# Mutating an antibody against a bacterial plasmid stabilization protein

The target, a bacterial plasmid stabilization protein: MAWQLAVDPSAQKQLRRFPQKDIERIRLGLQSLANNPFIGDMQKMKGEESIWRRRVGSYRIKYELYISERTVYVYEIKRRGSNTY

The starting antibody Fv, with heavy (H:) and light (L:) chains each numbered sequentially: VH: EVQLQESGPSLVKPSQTLSLTCSVTGDSVSRRLWSWIRKFPGNKLEYMGYIFPNGSTGYHPSLKSRISITRDTSKNQYYLQLNSVTTEDTATYYCASRNLAVWGAGTTVTVSS VL: DIVLTQSPATLSVTPGDSVSLSCRASQSVDKYLHWYQQKSHESPRLLIKYISERVSGIPSRFSGSGSGTDFTLSINSVETEDFGMYFCQQAYSPPVTFGGGTKLEIK

Structure prediction before any mutation:
């Protein structure tokens, strides 16, 4: 069963600023996440009960799983490299 | 400490619209999922719906045609609007935080002529 | 919708008694079963999340157990402040649903 995908306004703003080819790749990664959020390269954020991180190429997608609402909520999309965990 | 407080009328006439406000302190309505729940006479609880940080909403199927949840981030408030009420909408209404961890004090609304 | 059936509807006890409150789900809710307490003229208070995890500040006399479809809230040595309503709630499948409640009252 597919999950709803919701993207925070700040993450949408970040996404629009990346190169077009990267935007397309990230959108495919987001769709894969909504199809099954439990498959793929995912990492639970330390100290956060339901916050996860997934990598898509050189990008990291920070998201939360809302089980009751069957929704993946994307908080942040960030290019890997500087001062990240 | 997150705190929630409901406000609005205690009496609404049938066929009118019920409008309630939840005032949030200790957290931001734009960063969390926030919800409305009601408790009927006889202690039946109903999860009415929610609003996400991006403004998207979800509603209980039985209410979908007449419920609206909105917010005002500048006031740190979110709202319940329930149209075309009947006496069966008489209940205590609660706002609540993500995962229903923190509830407001509740406000009792009576629908009567 | 997942139906949660709580029993008994009312439980009359003397302070100091130990009691168990039952919640049965119409289908598996995995670990997404939570317990709330509501005293007279108060809002609901989350006691236990994920079947058995006590919320910070909840006395150790409260404990939760169970799996799948059958769940129990146990209160070891009931105190006078424990009287009130107890609800189970599932957060596994939309819509979120609650049990009908168990009233814990003084004998």
């Amino acid at each position: 069963m597919a999950w709803q995908l919701a993207v925070d306004p700040s993450a949408q703003k970040q996404l629009r600023r990346f190169p077009q080819k990267d935007i397309e790749r990230i959108r495919l990664g987001l769709q894969s996440l909504a199809n099954n959020p439990f498959i793929g390269d995912m990492q639970k954020m330390k100290g956060e009960e339901s916050i996860w991180r997934r990598r898509v190429g050189s990008y990291r997608i920070k998201y939360e799983l809302y089980i009751s609402e069957r929704t993946v909520y994307v908080y942040e999309i960030k290019r890997r490299g500087s001062n990240t965990y | 400490e997150v705190q929630l407080q409901e406000s609005g009328p205690s009496l609404v006439k049938p066929s009118q619209t019920l409008s309630l406000t939840c005032s949030v302190t200790g957290d931001s309505v734009s960063r969390r999922l926030w919800s409305w729940i009601r408790k009927f006479p006889g202690n039946k609880l109903e999860y009415m719906g929610y609003i996400f940080p991006n403004g998207s909403t979800g509603y209980h199927p039985s209410l979908k045609s007449r419920i609206s949840i909105t917010r005002d981030t500048s006031k740190n408030q979110y709202y319940l609007q329930l149209n075309s009420v009947t006496t069966e909408d008489t209940a205590t209404y609660y706002c609540a935080s993500r995962n229903l961890a923190v509830w407001g004090a509740g406000t009792t609304v009576t629908v009567s002529s | 919708d997942i139906v949660l059936t709580q029993s008994p509807a009312t439980l009359s006890v003397t302070p100091g008694d130990s009691v168990s409150l039952s919640c049965r789900a119409s289908q598996s809710v995995d670990k997404y079963l939570h317990w709330y307490q509501q005293k007279s003229h108060e809002s609901p208070r989350l006691l236990i999340k994920y079947i058995s995890e006590r919320v910070s500040g909840i006395p150790s006399r409260f404990s939760g157990s169970g799996s799948g479809t059958d769940f129990t809230l146990s209160i070891n040595s009931v105190e006078t402040e424990d009287f009130g309503m107890y609800f189970c709630q599932q957060a596994y499948s939309p819509p979120v649903t609650f049990g009908g409640g168990t009233k814990l009252e003084i004998k």

All structures and changes in binding described here are predictions, not measurements.

## Round 1

L:Y50, in CDR-L2, only grazes the target's E49. What does L:Y50R do to the starting template?

Predicted binding is essentially unchanged, and the template stays. Arginine could pair with a glutamate, but here it finds no steady partner.

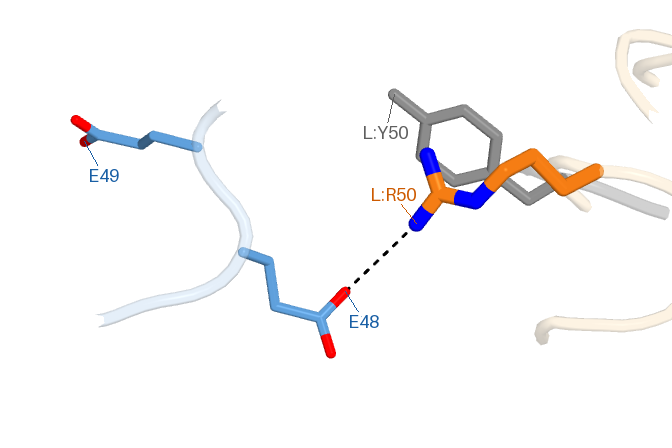
L:Y50R near E48 and E49, with the old side chain gray, the new one orange and target residues blue. Each close-up shows one of several predicted models, with close polar atoms joined by dashes; only those that persist from model to model count as bonds in the text.

## Round 2

L:Y32, in CDR-L1, rests against the target's I67. How does L:Y32E fare?

It is predicted to diminish binding and is dropped. Glutamate still reaches I67, but a charge probably makes a poor neighbor for that hydrophobic side chain.

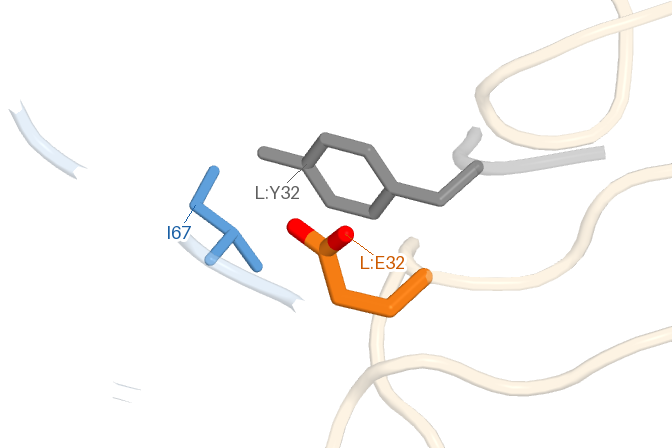
L:Y32E beside the target's I67.

## Round 3

In CDR-H2, H:F52 touches the target's Y66, E69, T71 and Y73, while H:N54 touches P9 and Y73, with a backbone hydrogen bond to the latter. What follows from H:F52L+H:N54D?

The pair is predicted to boost binding and joins the template. Leucine gives up only E69, and aspartate keeps asparagine's contacts. New backbone hydrogen bonds link H:R31 to Y75 and H:L33 to Y66, suggesting a closer fit against the target's strands. Neither mutation can be credited alone.

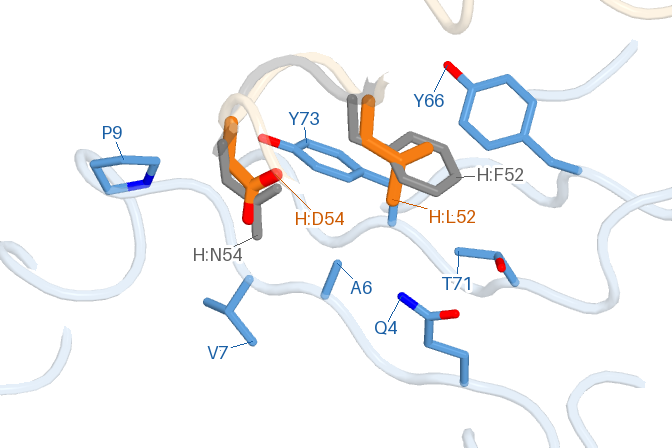
H:F52L+H:N54D near the target's P9, Y66, T71 and Y73.

## Round 4

L:V96, in CDR-L3, sits against the target's S68. What is the effect of L:V96L?

This mutation is predicted to diminish binding, so valine stays. Leucine reaches E69 as well as S68, while H:R98 loses its salt bridge to E64 and its contact with Y66. The larger side chain may crowd this small helix.

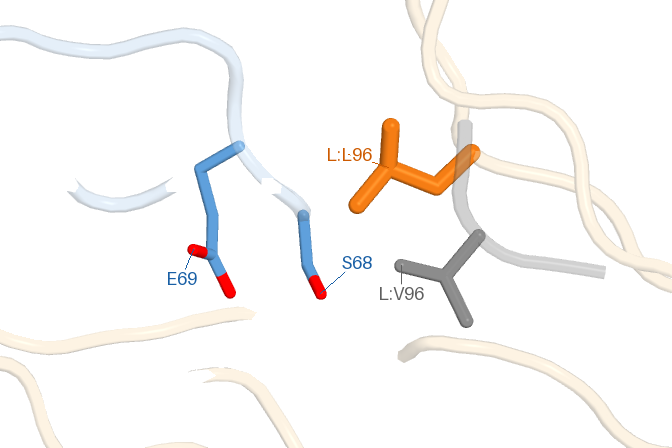
L:V96L beside the target's S68 and E69.

## Round 5

H:L33, in CDR-H1, contacts the target's Y66 and E69, with a backbone hydrogen bond to Y66. L:Y92, in CDR-L3, makes one to R70. What happens with H:L33I+L:Y92E?

The combination is predicted to diminish binding sharply and is discarded. No reliable bound arrangement emerges, so there are no new contacts to interpret. Either earlier branching at H:33 or a charge at L:92 could be responsible.

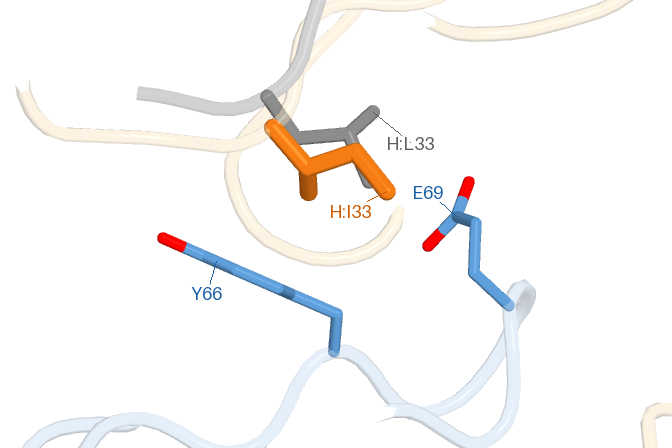
H:L33I with the target's Y66 and E69.

## Round 6

H:V29, in CDR-H1, has no lasting target contact, and L:P94, in CDR-L3, leans on the target's R70. How does H:V29I+L:P94S compare with the template?

It is predicted to diminish binding greatly, and the template stands. Isoleucine stays clear of the target, and serine forms a backbone-to-backbone hydrogen bond with S68. However, the links from H:R32 to E64, H:L33's backbone to Y66 and H:Y47 to E69 break. Either mutation may have reshaped its loop.

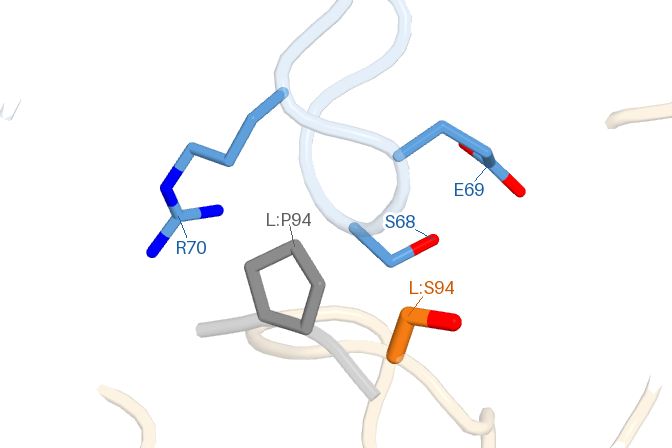
L:P94S near the target's S68, E69 and R70.

## Round 7

L:V96 still lies against the target's S68. What does L:V96S bring?

Serine is predicted to boost binding and is carried forward. It only brushes S68, but H:N99 gains a hydrogen bond to L65's backbone and L:Y32 gains one to W3. H:R98 loses the same contacts as with leucine, so that loss cannot explain the opposite outcomes. A small, polar side chain probably leaves S68 more room.

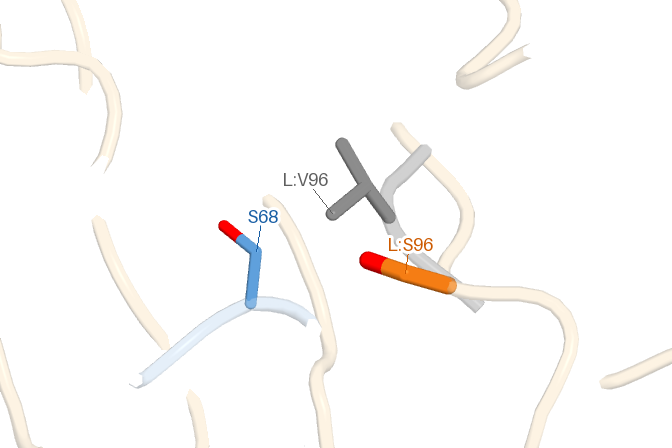
L:V96S beside the target's S68.

## Round 8

H:L100, in CDR-H3, makes marginal contact with the target's S68. Where does H:L100I lead?

The swap is predicted to diminish binding and is not kept. Isoleucine presses closer to S68, while the newly gained hydrogen bonds to L65 and W3 disappear. Again, crowding S68 seems costly.

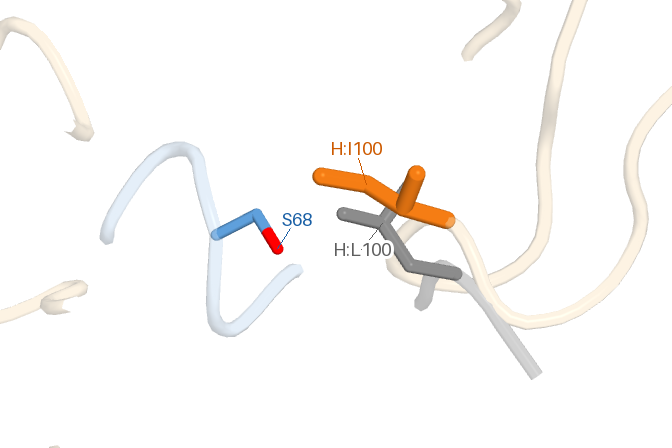
H:L100I beside the target's S68.

## Round 9

H:P53, in CDR-H2, lies against the target's Y73 and Y75. What comes of H:P53M?

Methionine is predicted to diminish binding markedly, so proline remains. The long side chain keeps Y73 but trades Y75 for A6 and V7, and both H:L33's backbone bond and H:L52's contact with Y66 are lost. Compact, rigid proline likely holds the loop in register.

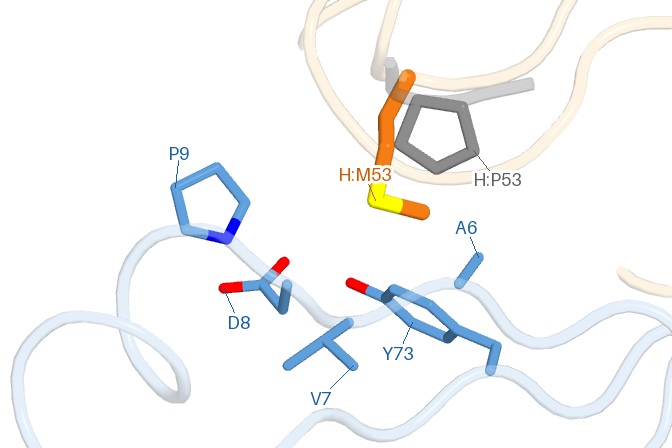
H:P53M near the target's A6, V7 and Y73, with the old binder laid onto the new pose.

## Round 10

H:N99, in CDR-H3, hydrogen-bonds to the backbone of the target's L65 and I67 and touches Y66 and I67. What does H:N99G change?

Predicted binding holds about level, and the template is retained. Glycine loses those contacts but makes a backbone hydrogen bond to S68, while H:Y50 gains a bond to Q4. These may offset the loss.

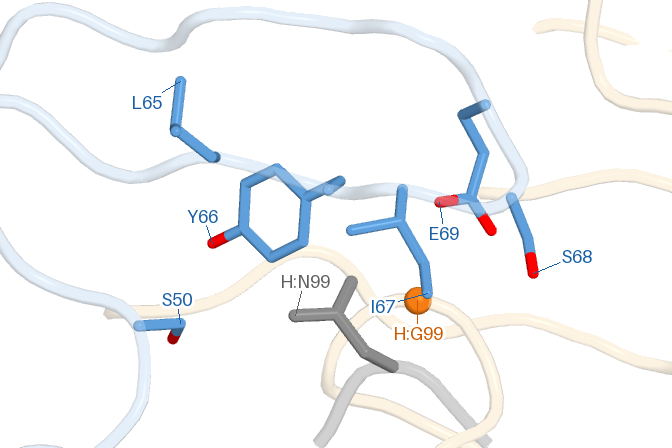
H:N99G along the target's L65, Y66, I67 and S68.

## Round 11

H:R32, in CDR-H1, forms salt bridges with the target's E48 and E64. How does H:R32T turn out?

Binding is predicted to stay much the same, and arginine is kept. Threonine merely skims E64, Y66 and Y75, but H:R98 takes over the salt bridge to E64. Either arginine can apparently serve that glutamate.

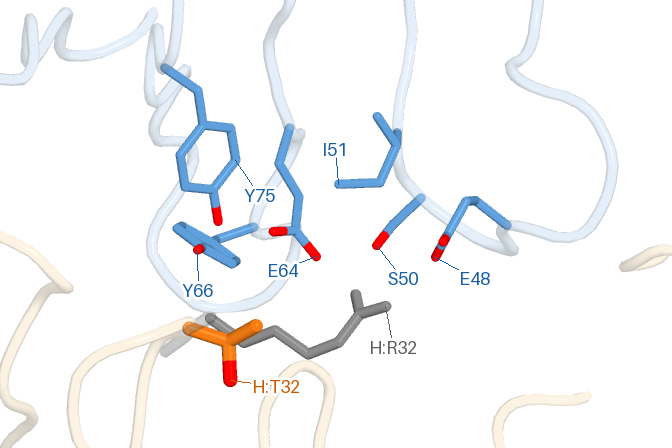
H:R32T near the target's E48, E64, Y66 and Y75.

## Round 12

H:Y50, in CDR-H2, is nestled against the target's E69. What results from H:Y50R?

The change is predicted to diminish binding and is set aside. Arginine does form a salt bridge with E69, but H:Y47 loses its hydrogen bond to that residue and H:L33 its backbone bond to Y66. The new charge pair seems to displace a better arrangement.

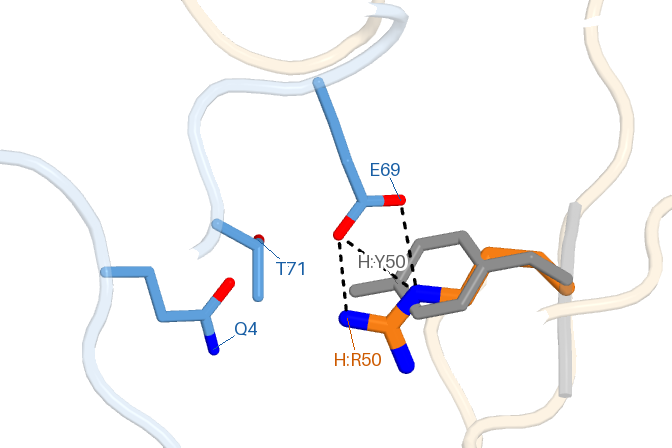
H:Y50R near the target's Q4, E69 and T71.

## Round 13

L:Y92 touches the target's M1 and R70, with a backbone hydrogen bond to R70. What about L:Y92H?

There is little predicted difference, so tyrosine stays. Histidine no longer packs against R70, but keeps M1 and the backbone bond, which may be enough.

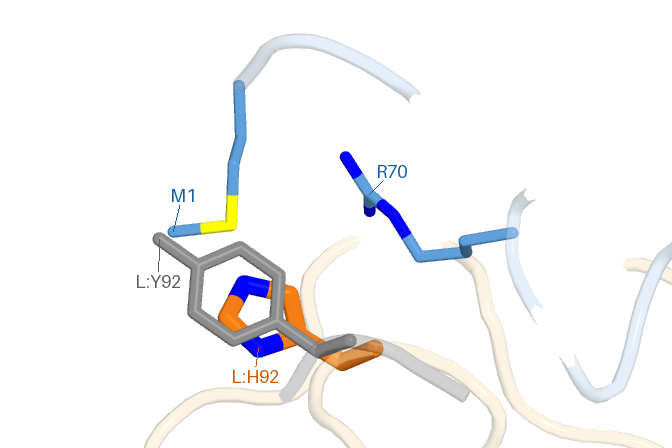
L:Y92H beside the target's M1 and R70.

## Round 14

H:D54 contacts the target's P9 and Y73, bonding to Y73 through its backbone. How does H:D54V do?

Valine is predicted to diminish binding and is left out. Its own contacts match aspartate's, so they do not explain the result. H:P53 slips off Y75, perhaps because a branched residue suits this loop poorly.

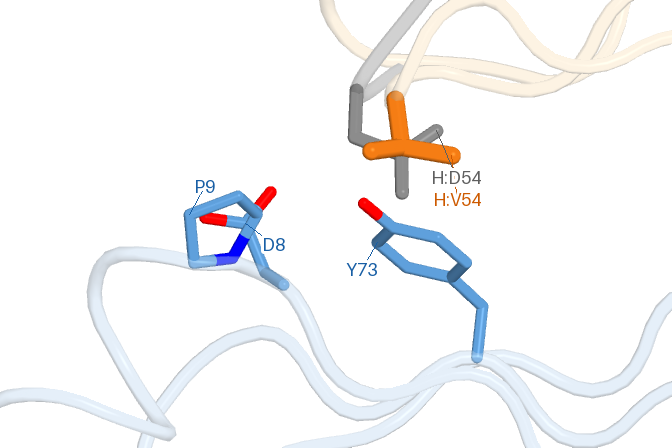
H:D54V near the target's D8, P9 and Y73.

## Round 15

L:Y32 now touches the target's W3 and R70 and hydrogen-bonds to W3. What is the outcome of L:Y32T?

It is predicted to boost binding and enters the template. Threonine only grazes I67 and R70, and the light chain's contacts with F38 vanish, but L:Y92 gains a hydrogen bond to M1's backbone. A small, neutral residue may let the neighboring loop settle without bringing glutamate's charge near I67.

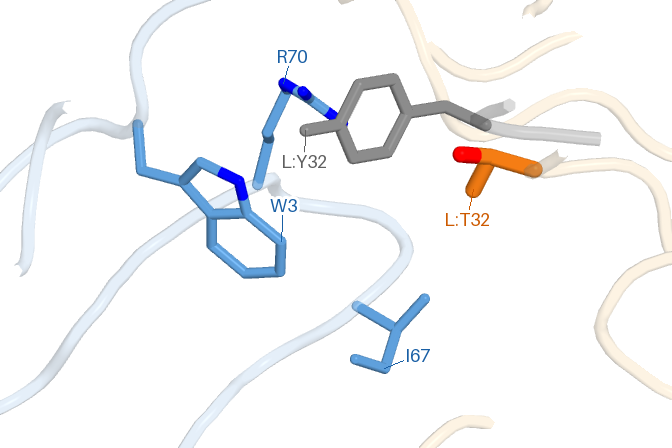
L:Y32T near the target's W3, I67 and R70.

## The resulting design

The best design carries H:F52L+H:N54D+L:Y32T+L:V96S. Its interface is modelled with confidence, and together these mutations are predicted to boost binding greatly over the start.

Its sequence: VH: EVQLQESGPSLVKPSQTLSLTCSVTGDSVSRRLWSWIRKFPGNKLEYMGYILPDGSTGYHPSLKSRISITRDTSKNQYYLQLNSVTTEDTATYYCASRNLAVWGAGTTVTVSS VL: DIVLTQSPATLSVTPGDSVSLSCRASQSVDKTLHWYQQKSHESPRLLIKYISERVSGIPSRFSGSGSGTDFTLSINSVETEDFGMYFCQQAYSPPSTFGGGTKLEIK

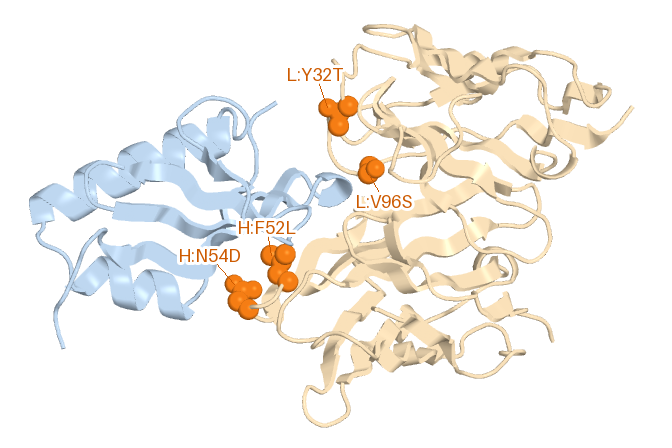
The final complex, with the target pale blue, the binder pale orange and the changed side chains as orange spheres.

## What this target wants

The predictions favor compact side chains against the target's Y66, Y73 and Y75: leucine at H:33 and H:52 and proline at H:53, with aspartate rather than valine at H:54. Backbone hydrogen bonds to those tyrosines accompany the fit, and the bond from H:L33 to Y66 is lost in several poorer designs.

The target's E69 is well served by H:Y47 and H:Y50, and E64 by an arginine at H:32 or H:98. Around I67, S68 and R70, the predictions favor small, neutral, polar residues at L:32 and L:96, with tyrosine or histidine at L:92 against M1. Proline at L:94 is best kept, though its replacement was never tried alone.

They disfavor crowding S68, a negative charge beside I67, methionine at H:53 and arginine at H:50. A new contact seems to help only when the surrounding fit survives.